# Minibinder variants against a recombinase family protein

Target, a recombinase family protein from Actinomycetes: MRAFIYTRNASPSSEERDWQYEQCKTAAEEHHYEVIGTAHDNGHERSGLATLIEQLRTRDIDIVFTTDHATLGPTISALAAMVDEIHRNGAQLLTCAEPPLPASVTKMLVKFAQGHLDTPH

Starting minibinder: GIELEADPAGTRIRADISLADPARANETATLEDSDDRDRLVVLAVTAVDGALRLQLYVIDADGDVRRIETDVPNPSNSLTAEFDLPAGSVRVR

Modelled complex:
């Protein structure tokens, strides 16, 4: 399986970036996944996310690694949109420092990104 | 079914849970916070080995995920659960 590592700090910090990368790389090695690329953003920069999206659409990426869900933020809308993008390209998000979300919760998060939730009203 | 409510401060979630058969429960409910909080609340209620597993997920405006889980042994068909988000705790009646 082919993996891509995404990291993000609130502000520039090479120590924090390297820590995130090493956590994800260790998890990828434990699963015997090949790390084929990485991208990084500081704060509200979006160039790293744009690189990830381009790679998802043009390469066979099976796994996207982050440390936690909030890494794909910095907002719930951004997180939801990225989870949707990952899934639409046949990939899976793995959070190496946080337990995974159940499939039912992931489905609701994707619906939230699309502006449609199935609520009983 | 499951009915979710948040208190005015958004720090407590109440779930009123009514199940036809607790031994076969597999239900999910959501609460969208449309007023200034911009968060998603999801409650999953599943049957596990004679108990009900209640799993609350709160994804806040920053994308942080909170999780509160409890198992309710020998569940009735009707339960009320109150989740205290700051404390990370739940009380079930």
């Amino acid at each position: 399986m082919r993996a891509f590592i995404y990291t993000r700090n609130a502000s520039p910090s090479s120590e924090e970036r390297d820590w995130q990368y090493e956590q994800c790389k260790t998890a990828a090695e434990e699963h015997h996944y090949e790390v084929i690329g990485t991208a990084h953003d500081n704060g509200h920069e979006r160039s790293g996310l744009a690189t990830l999206i381009e790679q998802l659409r043009t390469r066979d990426i099976d796994i996207v690694f982050t440390t936690d869900h909030a890494t794909l933020g910095p907002t719930i809308s951004a997180l939801a949109a990225m989870v949707d993008e990952i899934h639409r390209n046949g990939a899976q998000l793995l959070t190496c420092a946080e337990p995974p979300l159940p499939a039912s919760v992931t489905k609701m998060l994707v619906k939230f990104a699309q502006g449609h939730l199935d609520t009983p009203h | 079914g499951i009915e979710l409510e948040a208190d005015p401060a958004g720090t407590r979630i109440r779930a009123d849970i009514s199940l036809a058969d607790p031994a076969r429960a597999n239900e999910t409910a959501t609460l969208e916070d449309s007023d200034d909080r911009d968060r998603l609340v999801v409650l999953a209620v599943t049957a596990v080995d004679g108990a009900l597993r209640l799993q609350l997920y709160v994804i806040d405006a920053d994308g942080d995920v909170r999780r509160i889980e409890t198992d309710v042994p020998n569940p009735s068909n009707s339960l009320t659960a109150e989740f205290d988000l700051p404390a990370g705790s739940v009380r079930v009646r």

All structures here are modeled, and the effects on binding are predictions that no experiment has tested.

1. Binder Glu32, a loop residue lying against target Phe112 and Leu117, is mutated to Gly. In a word, predicted binding is worse, and by a wide margin. The variant has no reliable placement on the target. Glycine removes the side-chain carbons that meet these hydrophobic residues, and it may also loosen the loop.

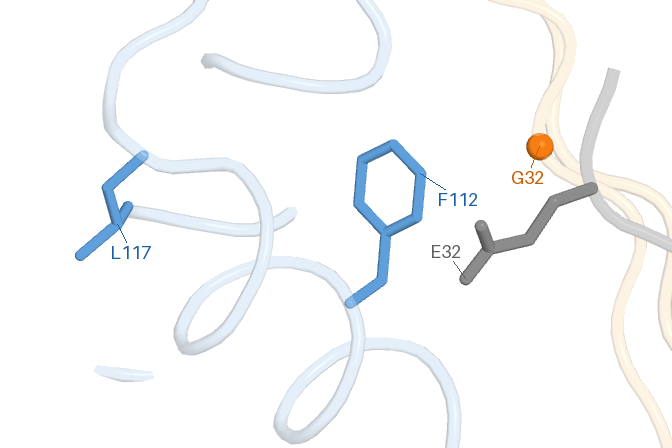
Glu32 to Gly beside target Phe112 and Leu117, with the old side chain in gray, the new one in orange and target residues in blue. Only one of the repeated predictions is pictured each time, with dashes for its possible hydrogen bonds; some don't hold up in repeat predictions, and the text doesn't count them.

2. Binder Arg67 in strand 6 becomes Ile. The arginine forms a salt bridge with target Glu98, hydrogen bonds to the backbone of target Pro99 and Pro100, and rests against Pro99. The predicted hold on the target is far looser. No convincing complex emerges, probably because isoleucine offers neither the charge nor the hydrogen bond donors that suit this target loop.

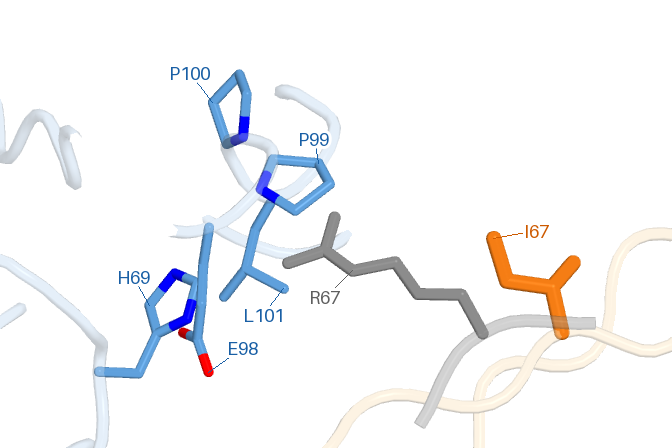
Arg67 to Ile, with target His69, Glu98, Pro99, Pro100 and Leu101.

3. Binder Leu40 in strand 4, which contacts target Leu109 and Phe112, becomes Met. The computed binding call is a large loss. The binder's position becomes uncertain. Both side chains are hydrophobic, so the branched shape of leucine may fit this helix surface better than a longer, more flexible chain.

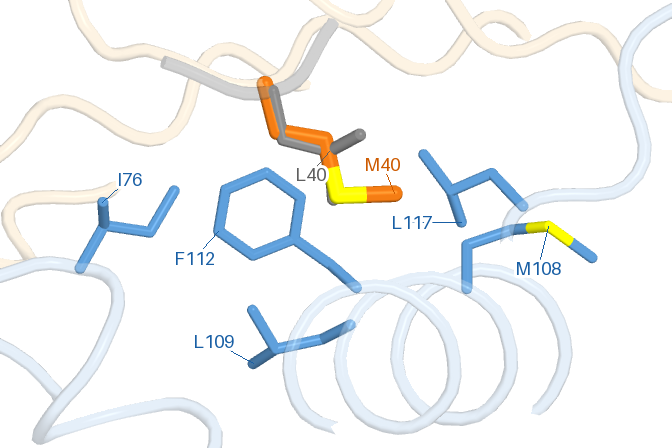
Leu40 to Met, overlaid on the parent's pose, with target Ile76, Met108, Leu109, Phe112 and Leu117.

4. Binder Ala61, a loop residue whose backbone hydrogen bonds to the backbone of target Ile76, becomes Arg. This variant is predicted to be a much weaker binder than the parent sequence. It finds no well-defined binding mode. A backbone bond requires the chains to approach closely, which a bulky arginine may prevent.

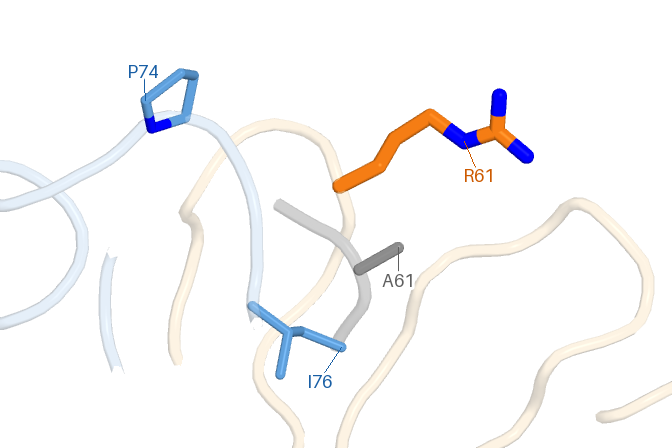
Ala61 to Arg, near target Pro74 and Ile76.

5. Binder Asp38, in a loop that only grazes target Ile76 and Phe112, becomes Val. Taken alone, this variant is expected to bind far less tightly than the parent sequence. Its placement is unreliable, and the faint original contacts do not explain so large an effect.

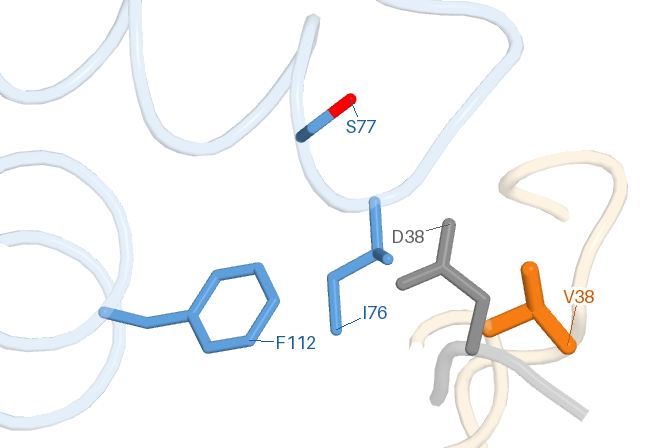
Asp38 to Val, with target Ile76, Ser77 and Phe112.

6. The same binder Asp38, at the fringe of target Ile76 and Phe112, becomes Gly. In short, the prediction is much worse. Again the complex is poorly defined. Since neither a branched hydrophobe nor a flexible glycine substitutes for it, aspartate may help to shape the binder's own loop.

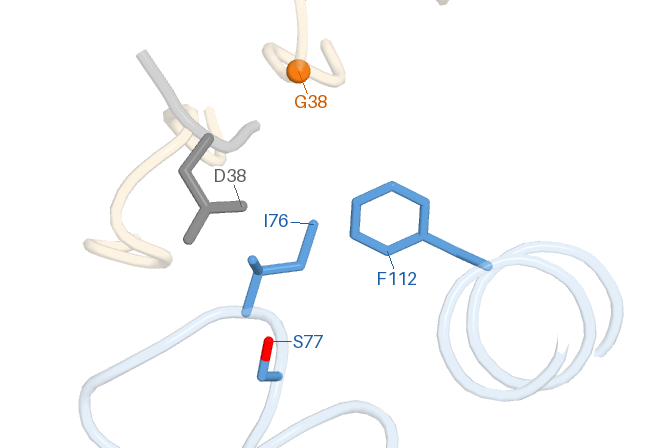
Asp38 to Gly, with target Ile76, Ser77 and Phe112.

7. Binder Val42 in strand 4, which sits against target Val105 and Met108, becomes Leu. The modeled effect is a much looser hold. No dependable bound arrangement appears. Valine favors strands and is compact, so the longer leucine may crowd the target helix or support the strand less well.

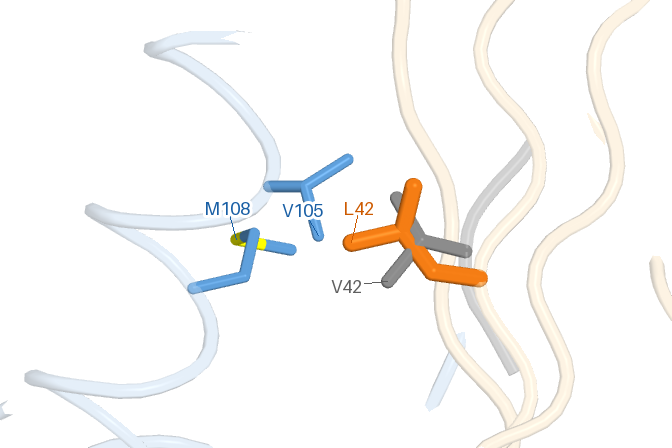
Val42 to Leu, facing target Val105 and Met108.

8. Binder Glu32, the loop residue against target Phe112 and Leu117, becomes Ala. The predicted binding call is a loss, though a smaller one than with glycine. The binder's placement is uncertain here too. Alanine may restrain the loop better than glycine while still lacking the reach of glutamate.

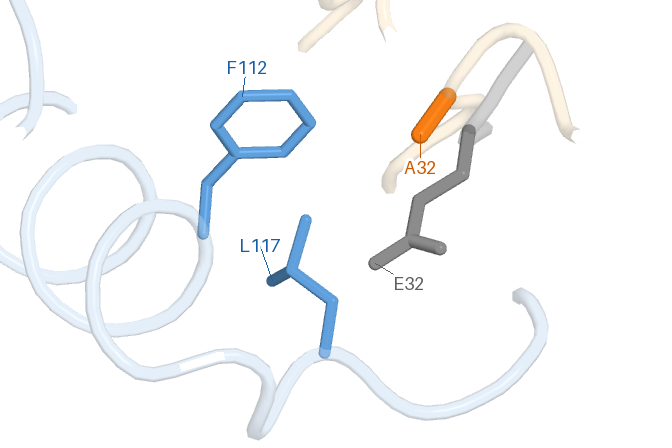
Glu32 to Ala, beside target Phe112 and Leu117.

9. Binder Val65 in strand 6, which touches target His69, becomes Tyr. The variant is computed to be a far weaker binder than the parent sequence. It does not settle convincingly on the target, perhaps because the aromatic ring needs more room than this site provides.

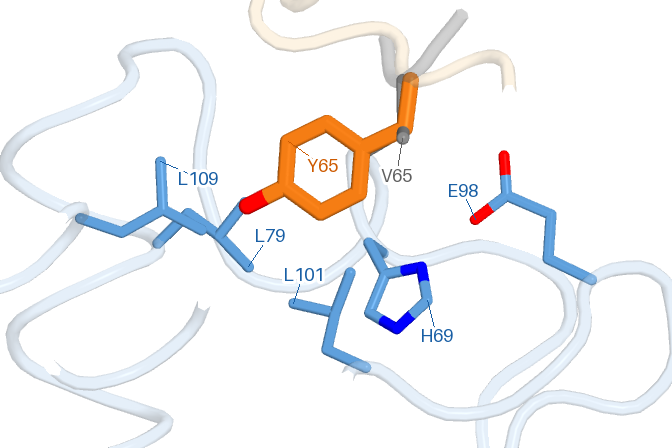
Val65 to Tyr, with target His69, Leu79, Glu98, Leu101 and Leu109.

10. Binder Arg67, the partner of target Glu98, Pro99 and Pro100, becomes Gly. On its own, this mutation is predicted to make binding far less tight. No trustworthy complex results. As with isoleucine, losing arginine's reach and polar interactions is a likely cause, and glycine may also weaken the strand.

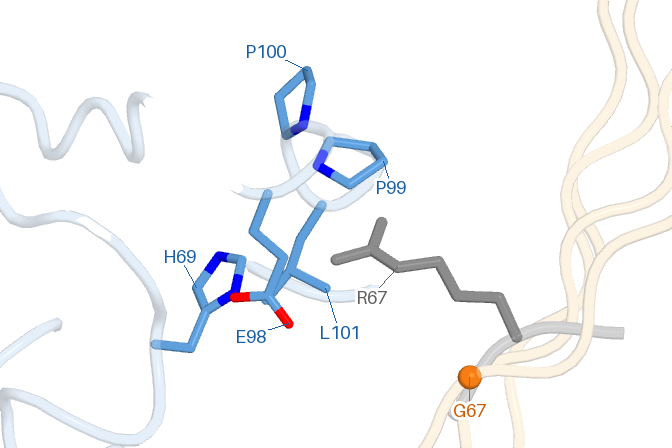
Arg67 to Gly, with target His69, Glu98, Pro99, Pro100 and Leu101.

11. Binder Gly63 in strand 6, in only glancing contact with target His69, Ala70, Thr75, Ile76 and Leu79, becomes Ala. In a word, predicted binding is better. Ala63 nestles against target Ala70 and Leu79, suggesting that its methyl group fills a small hydrophobic gap. The mutation joins the parent sequence.

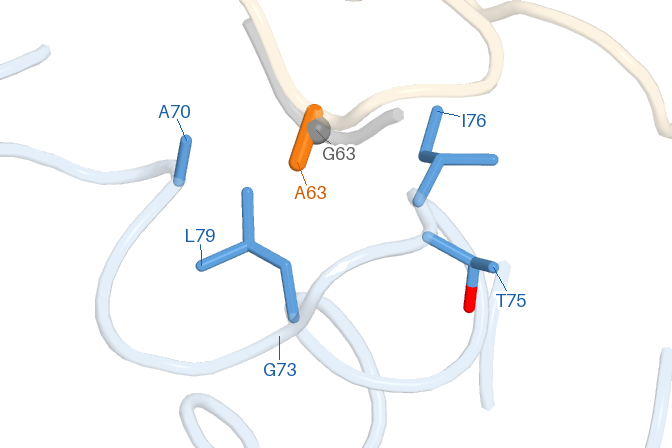
Gly63 to Ala, among target Ala70, Gly73, Thr75, Ile76 and Leu79.

12. Binder Thr30 in strand 3, which leans on target Met108, becomes Ala. The modeled hold on the target is tighter. Ala30 retains that contact and also meets target Leu117, while binder Thr28 now reaches target Ser104 and Met108. Binder Arg67 loses its hydrogen bond to the backbone of target Pro100. A smaller, nonpolar side chain may let strand 3 lie closer to the target helix. The mutation is carried forward.

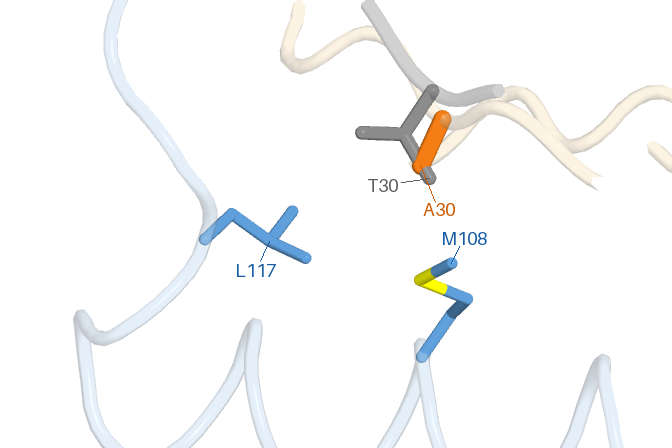
Thr30 to Ala, with target Met108 and Leu117.

13. Binder Ala63, seated against target Ala70 and Leu79, becomes Ile. The computed call is a loss of binding. Ile63 keeps those partners and adds target His69, Pro74, Thr75 and Ile76, and binder Asp62 gains a backbone hydrogen bond with target Pro74. However, binder Ala61 loses its backbone bond with target Ile76, and binder Val65 parts from target His69 and Leu101. The site seems to have room for a methyl group, whereas a larger side chain displaces its neighbors. Ala63 stays.

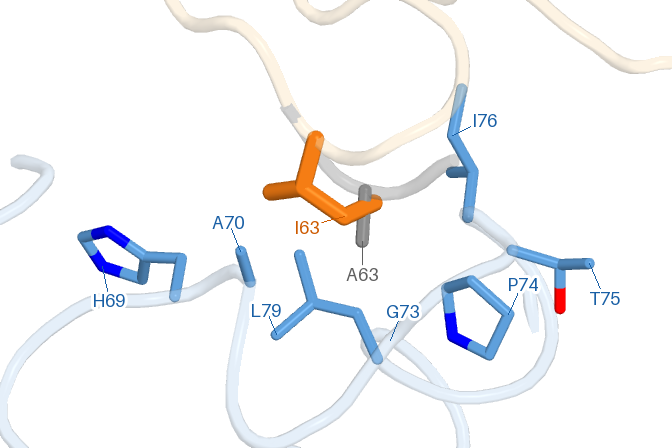
Ala63 to Ile, among target His69, Ala70, Gly73, Pro74, Thr75, Ile76 and Leu79.

14. Binder Asp64 in strand 6, which only brushes target Ala70, becomes Lys. This variant is predicted to be a stronger binder than the parent sequence. Lys64 itself makes just marginal contact with target Glu98. Elsewhere, binder Thr28 gains a hydrogen bond to target Ser104, binder Ile59 meets target Leu101, and binder Ala63 meets target Thr75, while binder Ala30 loses target Leu117. Replacing a negative charge with a positive one near Glu98 may ease the approach to the target. The mutation is kept.

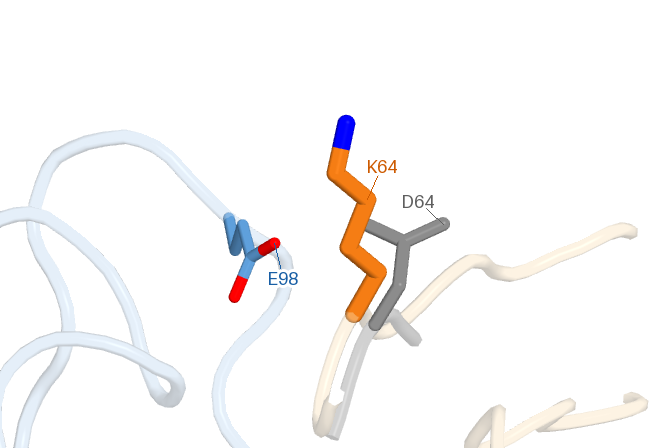
Asp64 to Lys, near target Glu98.

15. Binder Val65 becomes Arg. In the current parent sequence, the valine touches target His69 and Leu101, and its backbone hydrogen bonds to target Glu98. Taken alone, the variant is expected to bind much less tightly. Arg65 keeps the Leu101 contact and bonds to the backbone of target Pro99, but gives up His69 and Glu98. Binder Leu40 gains target Ile76, while binder Ile59, Ala63 and Arg67 lose target Leu101, Thr75 and Pro99, respectively. Together with the tyrosine result, this suggests that large side chains fit poorly here. Val65 stays.

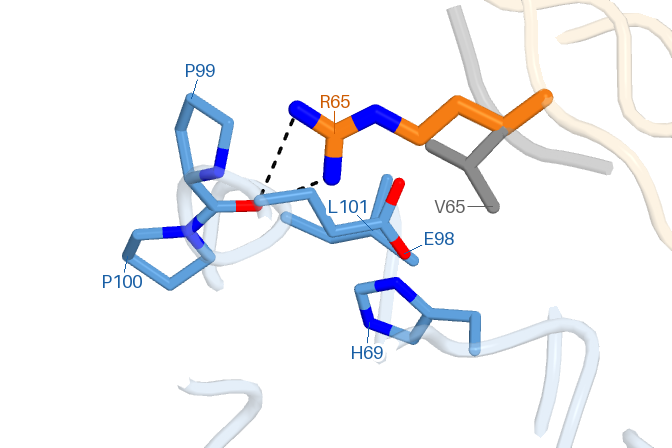
Val65 to Arg, with target His69, Glu98, Pro99, Pro100 and Leu101.

16. Binder Ser34, a loop residue with no lasting contact with the target, becomes Pro. In a word, the predicted effect is neutral. Pro34 does not engage the target either, and the loop appears to tolerate its rigidity. The parent sequence keeps Ser34.

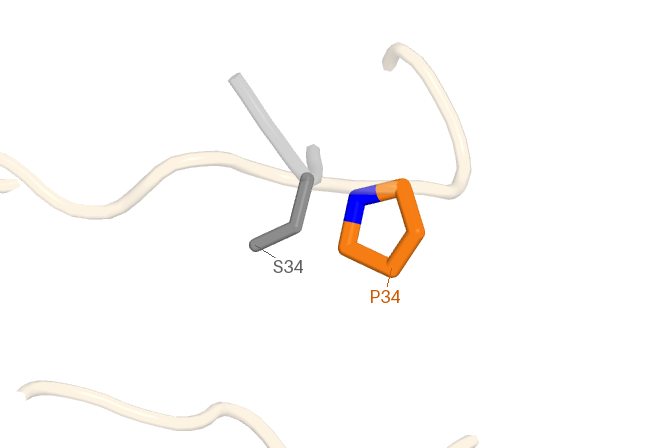
Ser34 to Pro, with no target residue close enough to be drawn.

The best design combines Thr30 to Ala, Gly63 to Ala and Asp64 to Lys. It is predicted to bind far better than the starting sequence, and its interface is modeled with confidence.

Final sequence: GIELEADPAGTRIRADISLADPARANETAALEDSDDRDRLVVLAVTAVDGALRLQLYVIDADAKVRRIETDVPNPSNSLTAEFDLPAGSVRVR

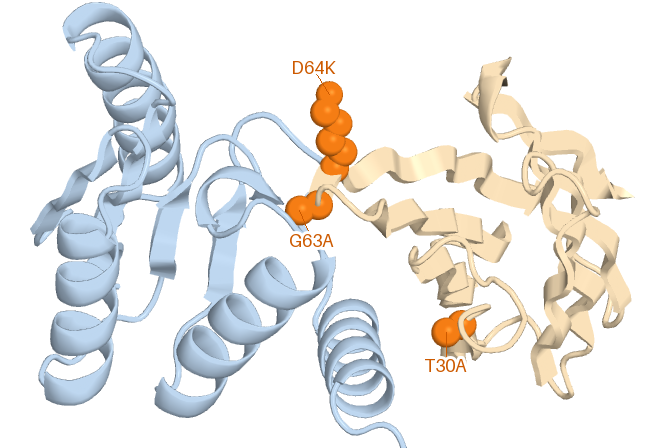
The final complex, with the target in pale blue, the binder in pale orange and side chains that differ from the start as orange spheres.

The predictions favor a binder that covers the target's hydrophobic surface with closely fitted side chains. Binder Leu40 and Val42 meet target Val105, Met108, Leu109 and Phe112, and even the conservative replacements tried there fare badly. Binder Tyr57 and Ile59, neither of them varied, extend this surface toward target Ile76, Leu101 and Pro102. Small residues are favored at binder positions 30, 61 and 63. Alanine at 30 appears to bring binder Thr28 to target Ser104, at 61 it allows the backbone bond with target Ile76, and at 63 it does better than either glycine or isoleucine.

Near target Glu98 and Pro99, the predictions favor lysine over aspartate at binder position 64, a compact valine at 65 and arginine at 67, although the final model retains only that arginine's contact with Pro99. Binder Glu32 and Asp38 are best kept, the first probably for its reach to target Phe112 and the second for reasons the contacts leave unclear. The changes to avoid are added bulk at binder positions 42, 61, 63 and 65, methionine at 40, and shorter side chains at 32 and 67.